A single tryptophan lay among the aromatic and aliphatic residues of the binding site on the target, a peptidyl-prolyl cis-trans isomerase. The binder was an antibody Fv. All structures and binding effects described here were computed rather than measured, and may be mistaken.

Target sequence: MTELIIEDINLGTGDEAKAGQEVTVHYTGWLLDGGQKFDSSKDRNQSFSFPLGAGHVIKGWDQGVQGMKVGGVRKLTIPANLGYGARGAGGVIPPNATLVFEVELLAVN

Starting design: VH: QVQLVQSGAEVKKPGSSVKVSCKASGGNFKKYSISWVRQAPGQGLEYLGEVMPYYGLTNYNKKFKGRVTITADKSTSTAYMELSSLRSEDTAVYYCARETVRIPYLRGYGWYWGQGTMVTVSS VL: DVVMTQSPLSLPVTLGQPASISCRSSQSLDDGNGNSMLNWFQQRPGQSPRRLIYKASNRASGVPDRFSGSGSGTDFTLKISRVEAEDVGVYYCMQSLEAILTFGQGTKLEIK

Predicted starting complex, target first:
């Protein structure tokens, strides 16, 4: 699998997320293979904000969050080349892992 | 604050094995990748491999042809590197290092080294 | 494996003068996200290495601003604007794009 898969779970009705804006989300992430959850902002009760399209996050996020509207939820299936590649990440993401995220857009600023 | 403390110096004979420990303190051990790098006297740095303690996954430099084994004990926050069939060329300082990663940020966030462990292989 | 080649291998410098170290990789270090996965480490005599620069141009925490990194693709440079006595040591570049990490040969910086 070499392409990003985007599935809108709920369409939002608010402002649209565009590159160059700061966005605030809740997310949960799993490994596609085996389904193990590796992280969730909801478990910490703390939303996550980042500058969209700025290359601060993995490419699957910079591509997949664009076009979301506030209140919306997307499922992103991210192949390794748009995620953490052959090295993986921090003892949590194994090499060459396909990632699944559910991302809820809370705000655009 | 993260610290990596390694086991003490070792003197070994050719053909034997050595196991070096690397104890991490501070932070969440499971969320680190622990890498091993060695440096022969007067030489540069050479990567041996890494372990991802949460999954028990490893990555090895194929140059060592299965002589290196890297493990982790999550209950003690300790990583281990074992090098078998020692040769005089394996005389080196062995370092552990860890990389801090914050998902979903890209890699490259933090890199901290242990103090090093001198392993001398002499006949 | 990605081969990392440094030059010079020995760099005598007068205190207060600039220094420049080159690193070349056998393949591009671009990660597809706009980053170059190139690191610079300093190893002072008798000490463990410490990271100076990550992603080619970003200074690590606590690194003085006289250190700067530049470059992309296959060609990278570490610069010290004014060499101080504490800068004596060996400098290594390292690629972190591929699963097997590789280092340059090292550049020994000495005060002449």
């Amino acid at each position: 699998m070499t392409e990003l898969i985007i599935e809108d779970i709920n369409l939002g009705t608010g402002d649209e997320a565009k590159a160059g804006q700061e966005v605030t989300v809740h997310y949960t992430g799993w490994l596609l293979d085996g389904g193990q959850k590796f992280d969730s902002s909801k478990d910490r009760n703390q939303s996550f904000s980042f500058p969209l399209g700025a290359g601060h996050v993995i490419k699957g996020w910079d591509q997949g969050v664009q076009g979301m509207k506030v209140g919306g939820v997307r499922k992103l299936t991210i192949p390794a080349n748009l995620g953490y590649g052959a090295r993986g990440a921090g003892g949590v993401i194994p090499p060459n892992a396909t990632l699944v995220f559910e991302v809820e857009l809370l705000a655009v600023n | 604050q993260v610290q990596l403390v390694q086991s003490g110096a070792e003197v070994k004979k050719p053909g034997s094995s050595v196991k070096v420990s690397c104890k991490a303190s501070g932070g969440n051990f499971k969320k680190y990748s622990i890498s091993w790098v060695r440096q022969a006297p007067g030489q540069g740095l050479e990567y041996l491999g890494e372990v991802m303690p949460y999954y028990g996954l490893t990555n090895y430099n194929k140059k060592f042809k299965g002589r290196v084994t890297i493990t982790a004990d999550k209950s003690t926050s300790t990583a281990y590197m074992e090098l078998s069939s020692l040769r005089s060329e394996d005389t080196a300082v062995y370092y552990c290092a860890r990389e801090t990663v914050r998902i979903p940020y890209l890699r490259g966030y933090g890199w901290y080294w242990g103090q090093g462990t001198m392993v001398t292989v002499s006949s | 494996d990605v081969v990392m080649t440094q030059s010079p291998l020995s760099l005598p410098v007068t205190l207060g003068q600039p220094a420049s170290i080159s690193c070349r990789s056998s393949q591009s270090l671009d990660d597809g996200n706009g980053n170059s996965m190139l690191n610079w480490f300093q190893q002072r005599p008798g000490q463990s290495p410490r990271r100076l620069i990550y992603k080619a141009s970003n200074r690590a925490s606590g690194v003085p601003d006289r250190f700067s990194g530049s470059g992309s693709g296959t060609d990278f440079t570490l610069k010290i604007s004014r060499v101080e006595a504490e800068d004596v040591g060996v400098y290594y570049c390292m690629q972190s794009l591929e699963a097997i990490l590789t280092f340059g040969q090292g550049t020994k910086l000495e005060i002449k």

Binder residues carry the prefix HC (heavy chain) or LC (light chain), and residues without a prefix belong to the target. Numbering runs sequentially along each chain and follows no antibody scheme.

## Trial 1: HC 104 and LC 33

HC P104V and LC N33D were made in the starting design. HC P104, in CDR-H3, lay against F48 and W61, with backbone hydrogen bonds to I58 and Y84, while LC N33, in CDR-L1, bonded to the K59 backbone.

The pair was predicted to destabilize the complex and was dropped. No reliable pose emerged. The proline ring may have suited the aromatic pocket better than valine, but neither mutation was tested alone.

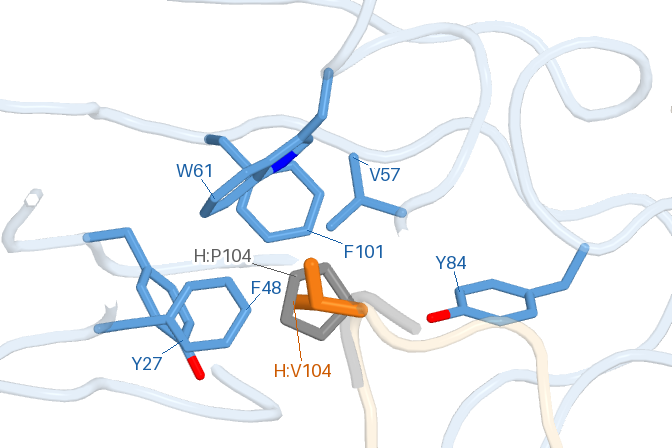
HC P104V near target Y27, F48, W61 and Y84, with the old side chain gray, the new one orange and target residues blue. Each close-up shows one of several predicted models, with close polar atoms joined by dashes; the description keeps to bonds found in a majority of the models.

## Trial 2: LC 33

LC N33H alone replaced the asparagine beside K59. Predicted affinity was essentially unchanged, so the starting sequence remained the working design.

The histidine touched K59, N81 and L82 and bonded to the N81 backbone. Meanwhile HC Y55 lost G91 and HC L57 lost P94, which perhaps offset the added contacts.

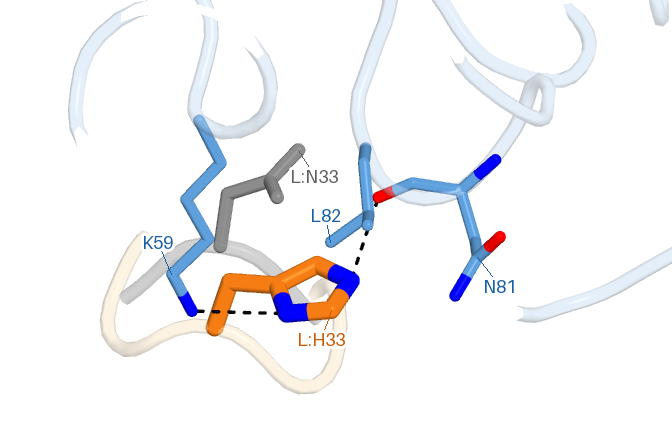
LC N33H beside target K59, N81 and L82, with the old binder laid onto the new pose.

## Trial 3: HC 57 and 106

HC L57V shortened a CDR-H2 side chain resting on P94. HC L106Y enlarged a CDR-H3 residue that touched V57 and I58 and paired with the H56 backbone. The predicted effect was neutral, and neither was kept.

Valine no longer reached the target, while tyrosine reproduced the leucine's contacts. A backbone hydrogen bond needs no particular side chain, which may explain the tolerance at HC 106.

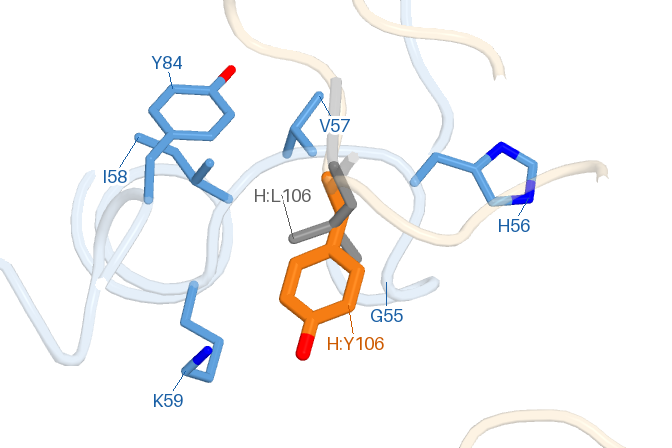
HC L106Y with target H56, V57, I58 and Y84.

## Trial 4: HC 54, 101, 103 and 107

This trial combined HC Y54K, HC V101T, HC I103R and HC R107W. HC Y54 had bonded to Q36, and HC V101 had touched A89 and G90. HC I103 sat among F38, Y84, V92 and I93, and HC R107 bonded to the backbones of R87 and G88.

By the model, the variant was less likely to bind, and it was discarded. Its pose was too uncertain to read. Burying arginine in the nonpolar surroundings of HC 103 was a plausible cost, though any of the mutations could have contributed.

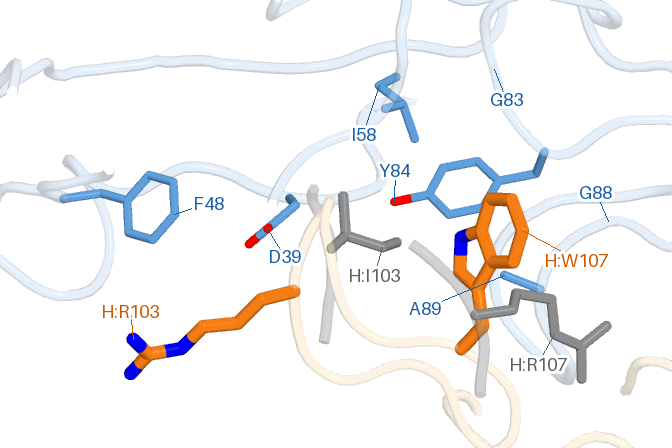
HC I103R and HC R107W with target D39, F48, I58, Y84 and A89.

## Trial 5: HC 33 and 54

HC S33A altered a CDR-H1 residue that grazed G90 and G91, and HC Y54V removed the CDR-H2 tyrosine bonded to Q36. The pair was expected to enhance affinity and entered the working design.

Alanine grazed the same glycines, and valine only skimmed Q36, G91 and V92. The contacts did not explain the gain, but the tyrosine's hydrogen bond appeared dispensable.

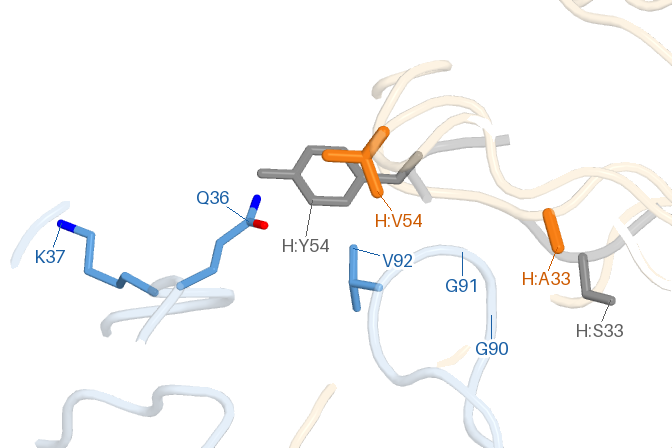
HC Y54V and HC S33A near target Q36, G90, G91 and V92.

## Trial 6: HC 31, 54 and 101

HC K31R, HC V54M and HC V101A came next. The CDR-H1 lysine touched V92 and paired with the G91 backbone, HC V54 had only glancing contacts, and HC V101 rested on A89. The set was predicted to stabilize the complex and was carried forward.

Arginine kept the lysine's contacts and added a hydrogen bond to the F38 backbone and a salt bridge with D39. Methionine and alanine touched what their predecessors had. Elsewhere, HC E99 gained a salt bridge with R87 as HC R107 withdrew from that like charge. Both polar changes may have helped, although the D39 bridge came and went in later models.

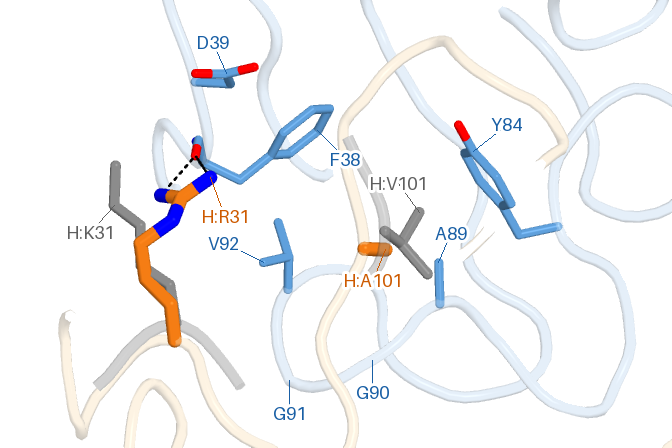
HC K31R and HC V101A with target F38, D39, A89, G91 and V92.

## Trial 7: HC 107 and LC 101

HC R107L replaced an arginine that by now had no lasting target contact, and LC L101P changed a CDR-L3 residue lying against R87. The result was superior by the score, and both were adopted.

Leucine also stayed clear of the target, and proline still touched R87, so the contacts offered no explanation. Removing an unused positive charge from the neighborhood of R87 was one possible benefit.

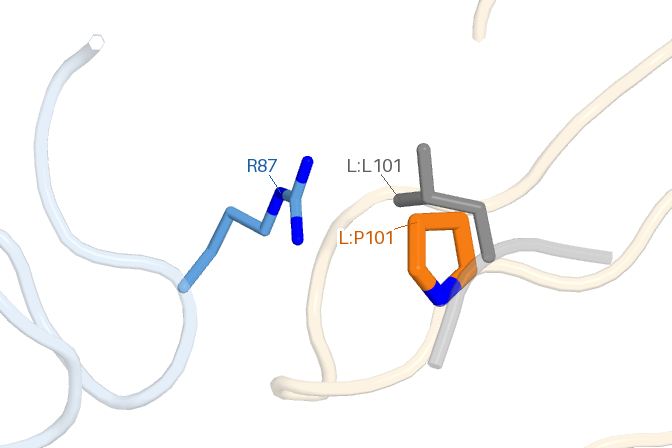
LC L101P beside target R87.

## Trial 8: HC 55 and 103

HC Y55V was paired with HC I103L. The CDR-H2 tyrosine covered L31, Q36, V92 and P94 and bonded to the V92 backbone. The isoleucine touched F38, Y84, V92, I93 and F101.

The predicted effect was strongly negative, and the working design stood. The model found no dependable pose. Valine could supply neither the ring's breadth nor its hydrogen bond, and leucine's different branching may have added to the loss.

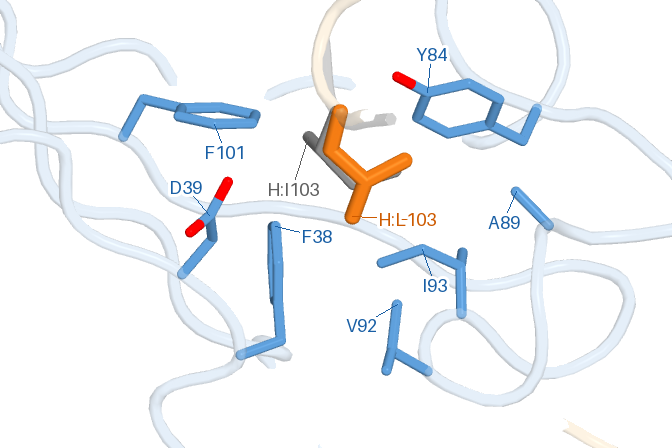
HC I103L among target F38, Y84, V92, I93 and F101.

## Trial 9: HC 31, 100 and 103

HC I103L was tried in the same nonpolar cluster, now with HC R31K and HC T100I. HC R31 had bonded to the F38 and G91 backbones and touched V92, while HC T100 just brushed G90. This combination was expected to reduce affinity sharply and was set aside.

Lysine kept only V92, HC I100 made no lasting contact, and HC E99 lost its bridge to R87. Leucine retained all its predecessor's partners except F101. Its presence in two large losses made it a suspect, though it was never isolated.

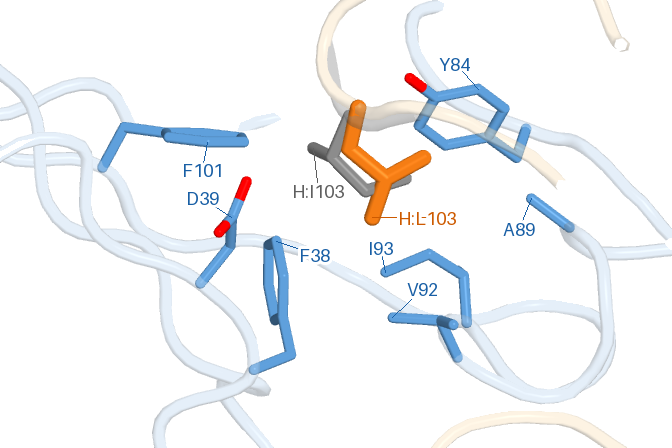
HC I103L with target F38, D39, Y84, I93 and F101.

## Trial 10: HC 28, 31, 101 and LC 101

HC N28T, at a position off the interface, accompanied the reversions HC R31K, HC A101V and LC P101L. The arginine had bonded to F38 and G91, the alanine touched A89, and the proline touched R87. By the model, binding was about as likely as before, and nothing was carried forward.

Lysine again lost both hydrogen bonds, valine added G90 and V92, and leucine stayed on R87. Unless these effects canceled, HC R31K was probably not the main cause of the loss in trial 9.

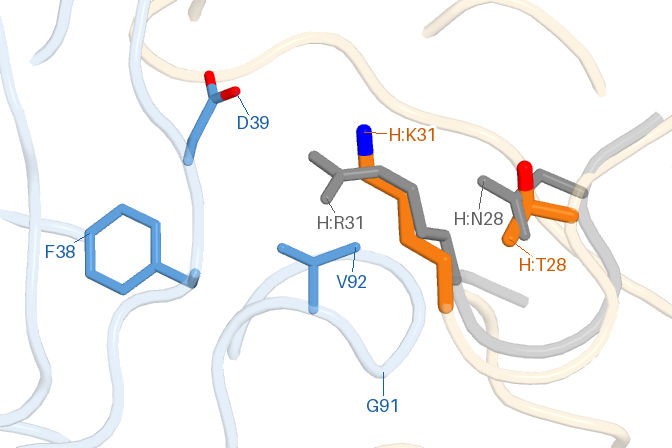
HC R31K and HC N28T with target F38, D39, G91 and V92.

## Trial 11: HC 103

HC I103P was the sole mutation, at the residue that filled the cluster around F38 and Y84 and bonded through its backbone to Y27. It was predicted to stabilize the complex and joined the working design.

Proline kept the Y27 bond and touched F38, Y84, V92 and I93. Like leucine it missed F101, so that lost contact was unlikely to explain trial 9. With no contact gained, the benefit may have come from consecutive prolines stiffening CDR-H3 in a shape that fitted the pocket.

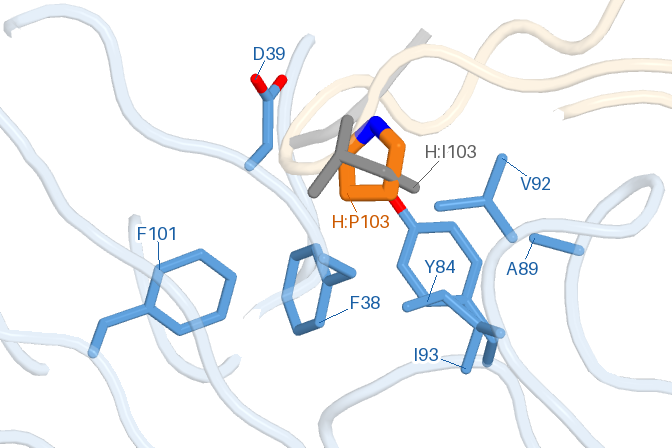
HC I103P among target F38, Y84, V92, I93 and F101.

## Trial 12: HC 54, LC 33 and LC 101

The mutations were HC M54N, LC N33Q and LC P101S. The methionine skimmed Q36, F38, G91 and V92, the asparagine touched K59 and bonded to the G83 backbone, and the proline lay against R87. The variant was far inferior by the score and was dropped.

HC N54 grazed only Q36, while glutamine reached K59, N81 and L82 but gave up G83. Serine hydrogen-bonded to R87, yet HC E50 lost its salt bridge to that arginine. Trading packing and a charge pair for a hydrogen bond may have been costly.

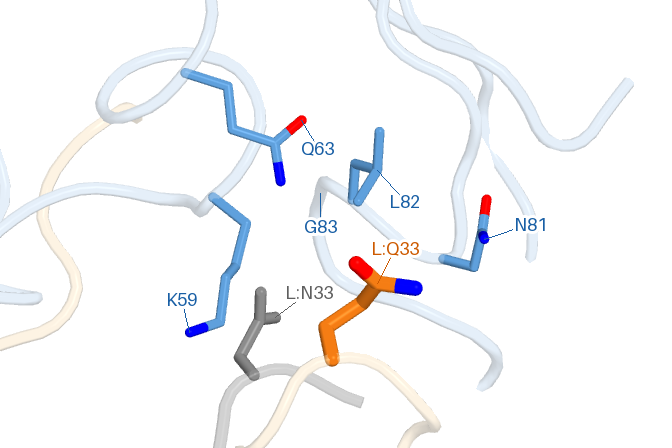
LC N33Q near target K59, N81, L82 and G83.

## Trial 13: HC 31 and 55

HC R31Q replaced the arginine then engaging F38, D39 and V92, and HC Y55H changed the ring spanning L31, Q36, V92 and P94. The model rated this pair much less likely to bind, and it was not kept.

No trustworthy pose was available. As in trial 8, a smaller residue at HC 55 accompanied a large loss, suggesting that this patch needed a broad ring. Losing the charge at HC 31 could also have mattered.

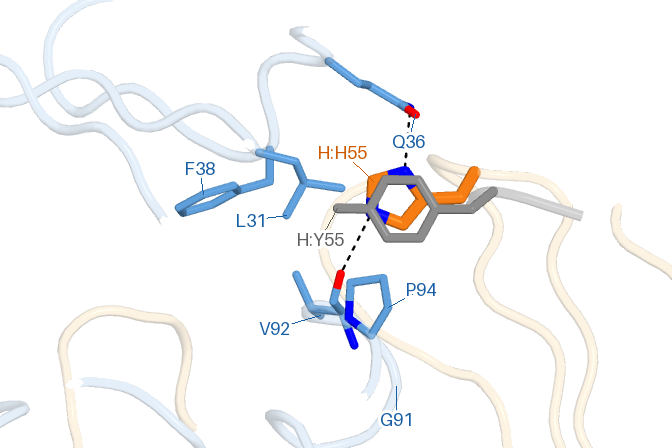
HC Y55H with target L31, Q36, V92 and P94.

## Trial 14: HC 32, 55, 56 and 105

HC Y32Q, HC Y55W, HC G56D and HC Y105R were made together. HC Y32 brushed G90 and G91, HC Y55 covered the patch around L31 and P94, and HC G56 had no regular partner. HC Y105 lay on F48, with a backbone bond to Y84. The predicted effect was positive, and all were retained.

Tryptophan kept the V92 backbone bond and shifted some packing from V92 to F38. Arginine preserved the contacts at HC 105 and added a hydrogen bond to Y27, despite approaching the positive R44. Glutamine and aspartate gained no partners. The larger ring and the Y27 bond were plausible contributors, but their effects could not be separated.

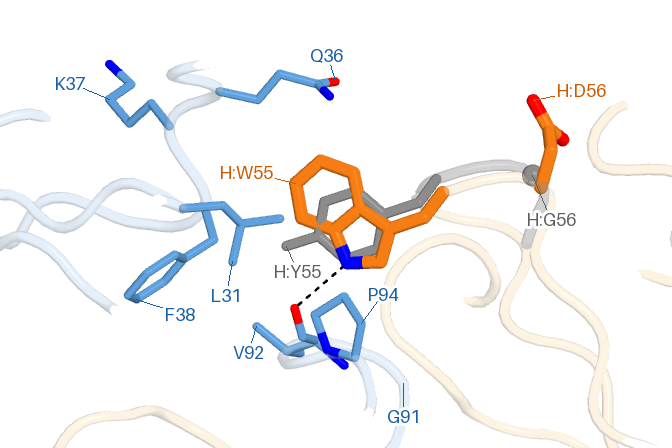
HC Y55W and HC G56D near target L31, Q36, F38, V92 and P94.

## Trial 15: HC 108, LC 35 and LC 101

HC G108D and LC N35Y changed residues with no lasting target contact, while LC P101L restored leucine beside R87. Together they were expected to enhance affinity, and they entered the working design.

The CDR-L1 tyrosine lay against G55 and bonded to its backbone. Aspartate stayed off the target and leucine still touched R87. HC L106 also gained Y84, and LC N33 gained I58. A wider footprint along this edge seemed the likeliest reason.

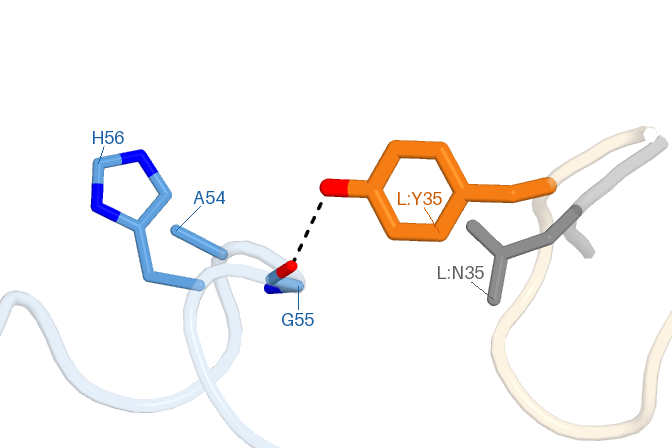
LC N35Y beside target A54, G55 and H56.

## The final design

The working design after trial 15 was the best overall. It was far superior to the start by the score, and its interface was predicted with confidence.

Final design: VH: QVQLVQSGAEVKKPGSSVKVSCKASGGNFKRQAISWVRQAPGQGLEYLGEVMPMWDLTNYNKKFKGRVTITADKSTSTAYMELSSLRSEDTAVYYCARETARPPRLLDYGWYWGQGTMVTVSS VL: DVVMTQSPLSLPVTLGQPASISCRSSQSLDDGNGYSMLNWFQQRPGQSPRRLIYKASNRASGVPDRFSGSGSGTDFTLKISRVEAEDVGVYYCMQSLEAILTFGQGTKLEIK

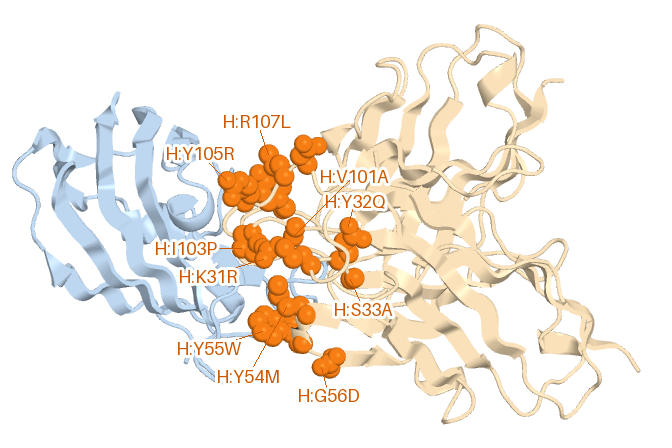
The whole final complex, with the target pale blue, the binder pale orange and side chains that differ from the start as orange spheres.

## What the predictions favored

The predictions favored a compact, nonpolar CDR-H3 tip, with HC P103 against F38, Y84, V92 and I93, and HC P104 against W61 and its neighbors. Backbone bonds from HC 104 to HC 106 held this tip to H56, I58 and Y84, and HC 106 accepted leucine or tyrosine.

Around that core, the preferred designs had a large aromatic at HC 55 able to bond to the V92 backbone. They met R87 with the acidic HC E50 and HC E99 and with leucine or proline at LC 101. Arginine at HC 31 and HC 105 and tyrosine at LC 35 added hydrogen bonds, though each arrived with other mutations.

The substitutions to avoid, all judged in combinations, were valine at HC 104, leucine or arginine at HC 103, smaller side chains at HC 55, and serine at LC 101.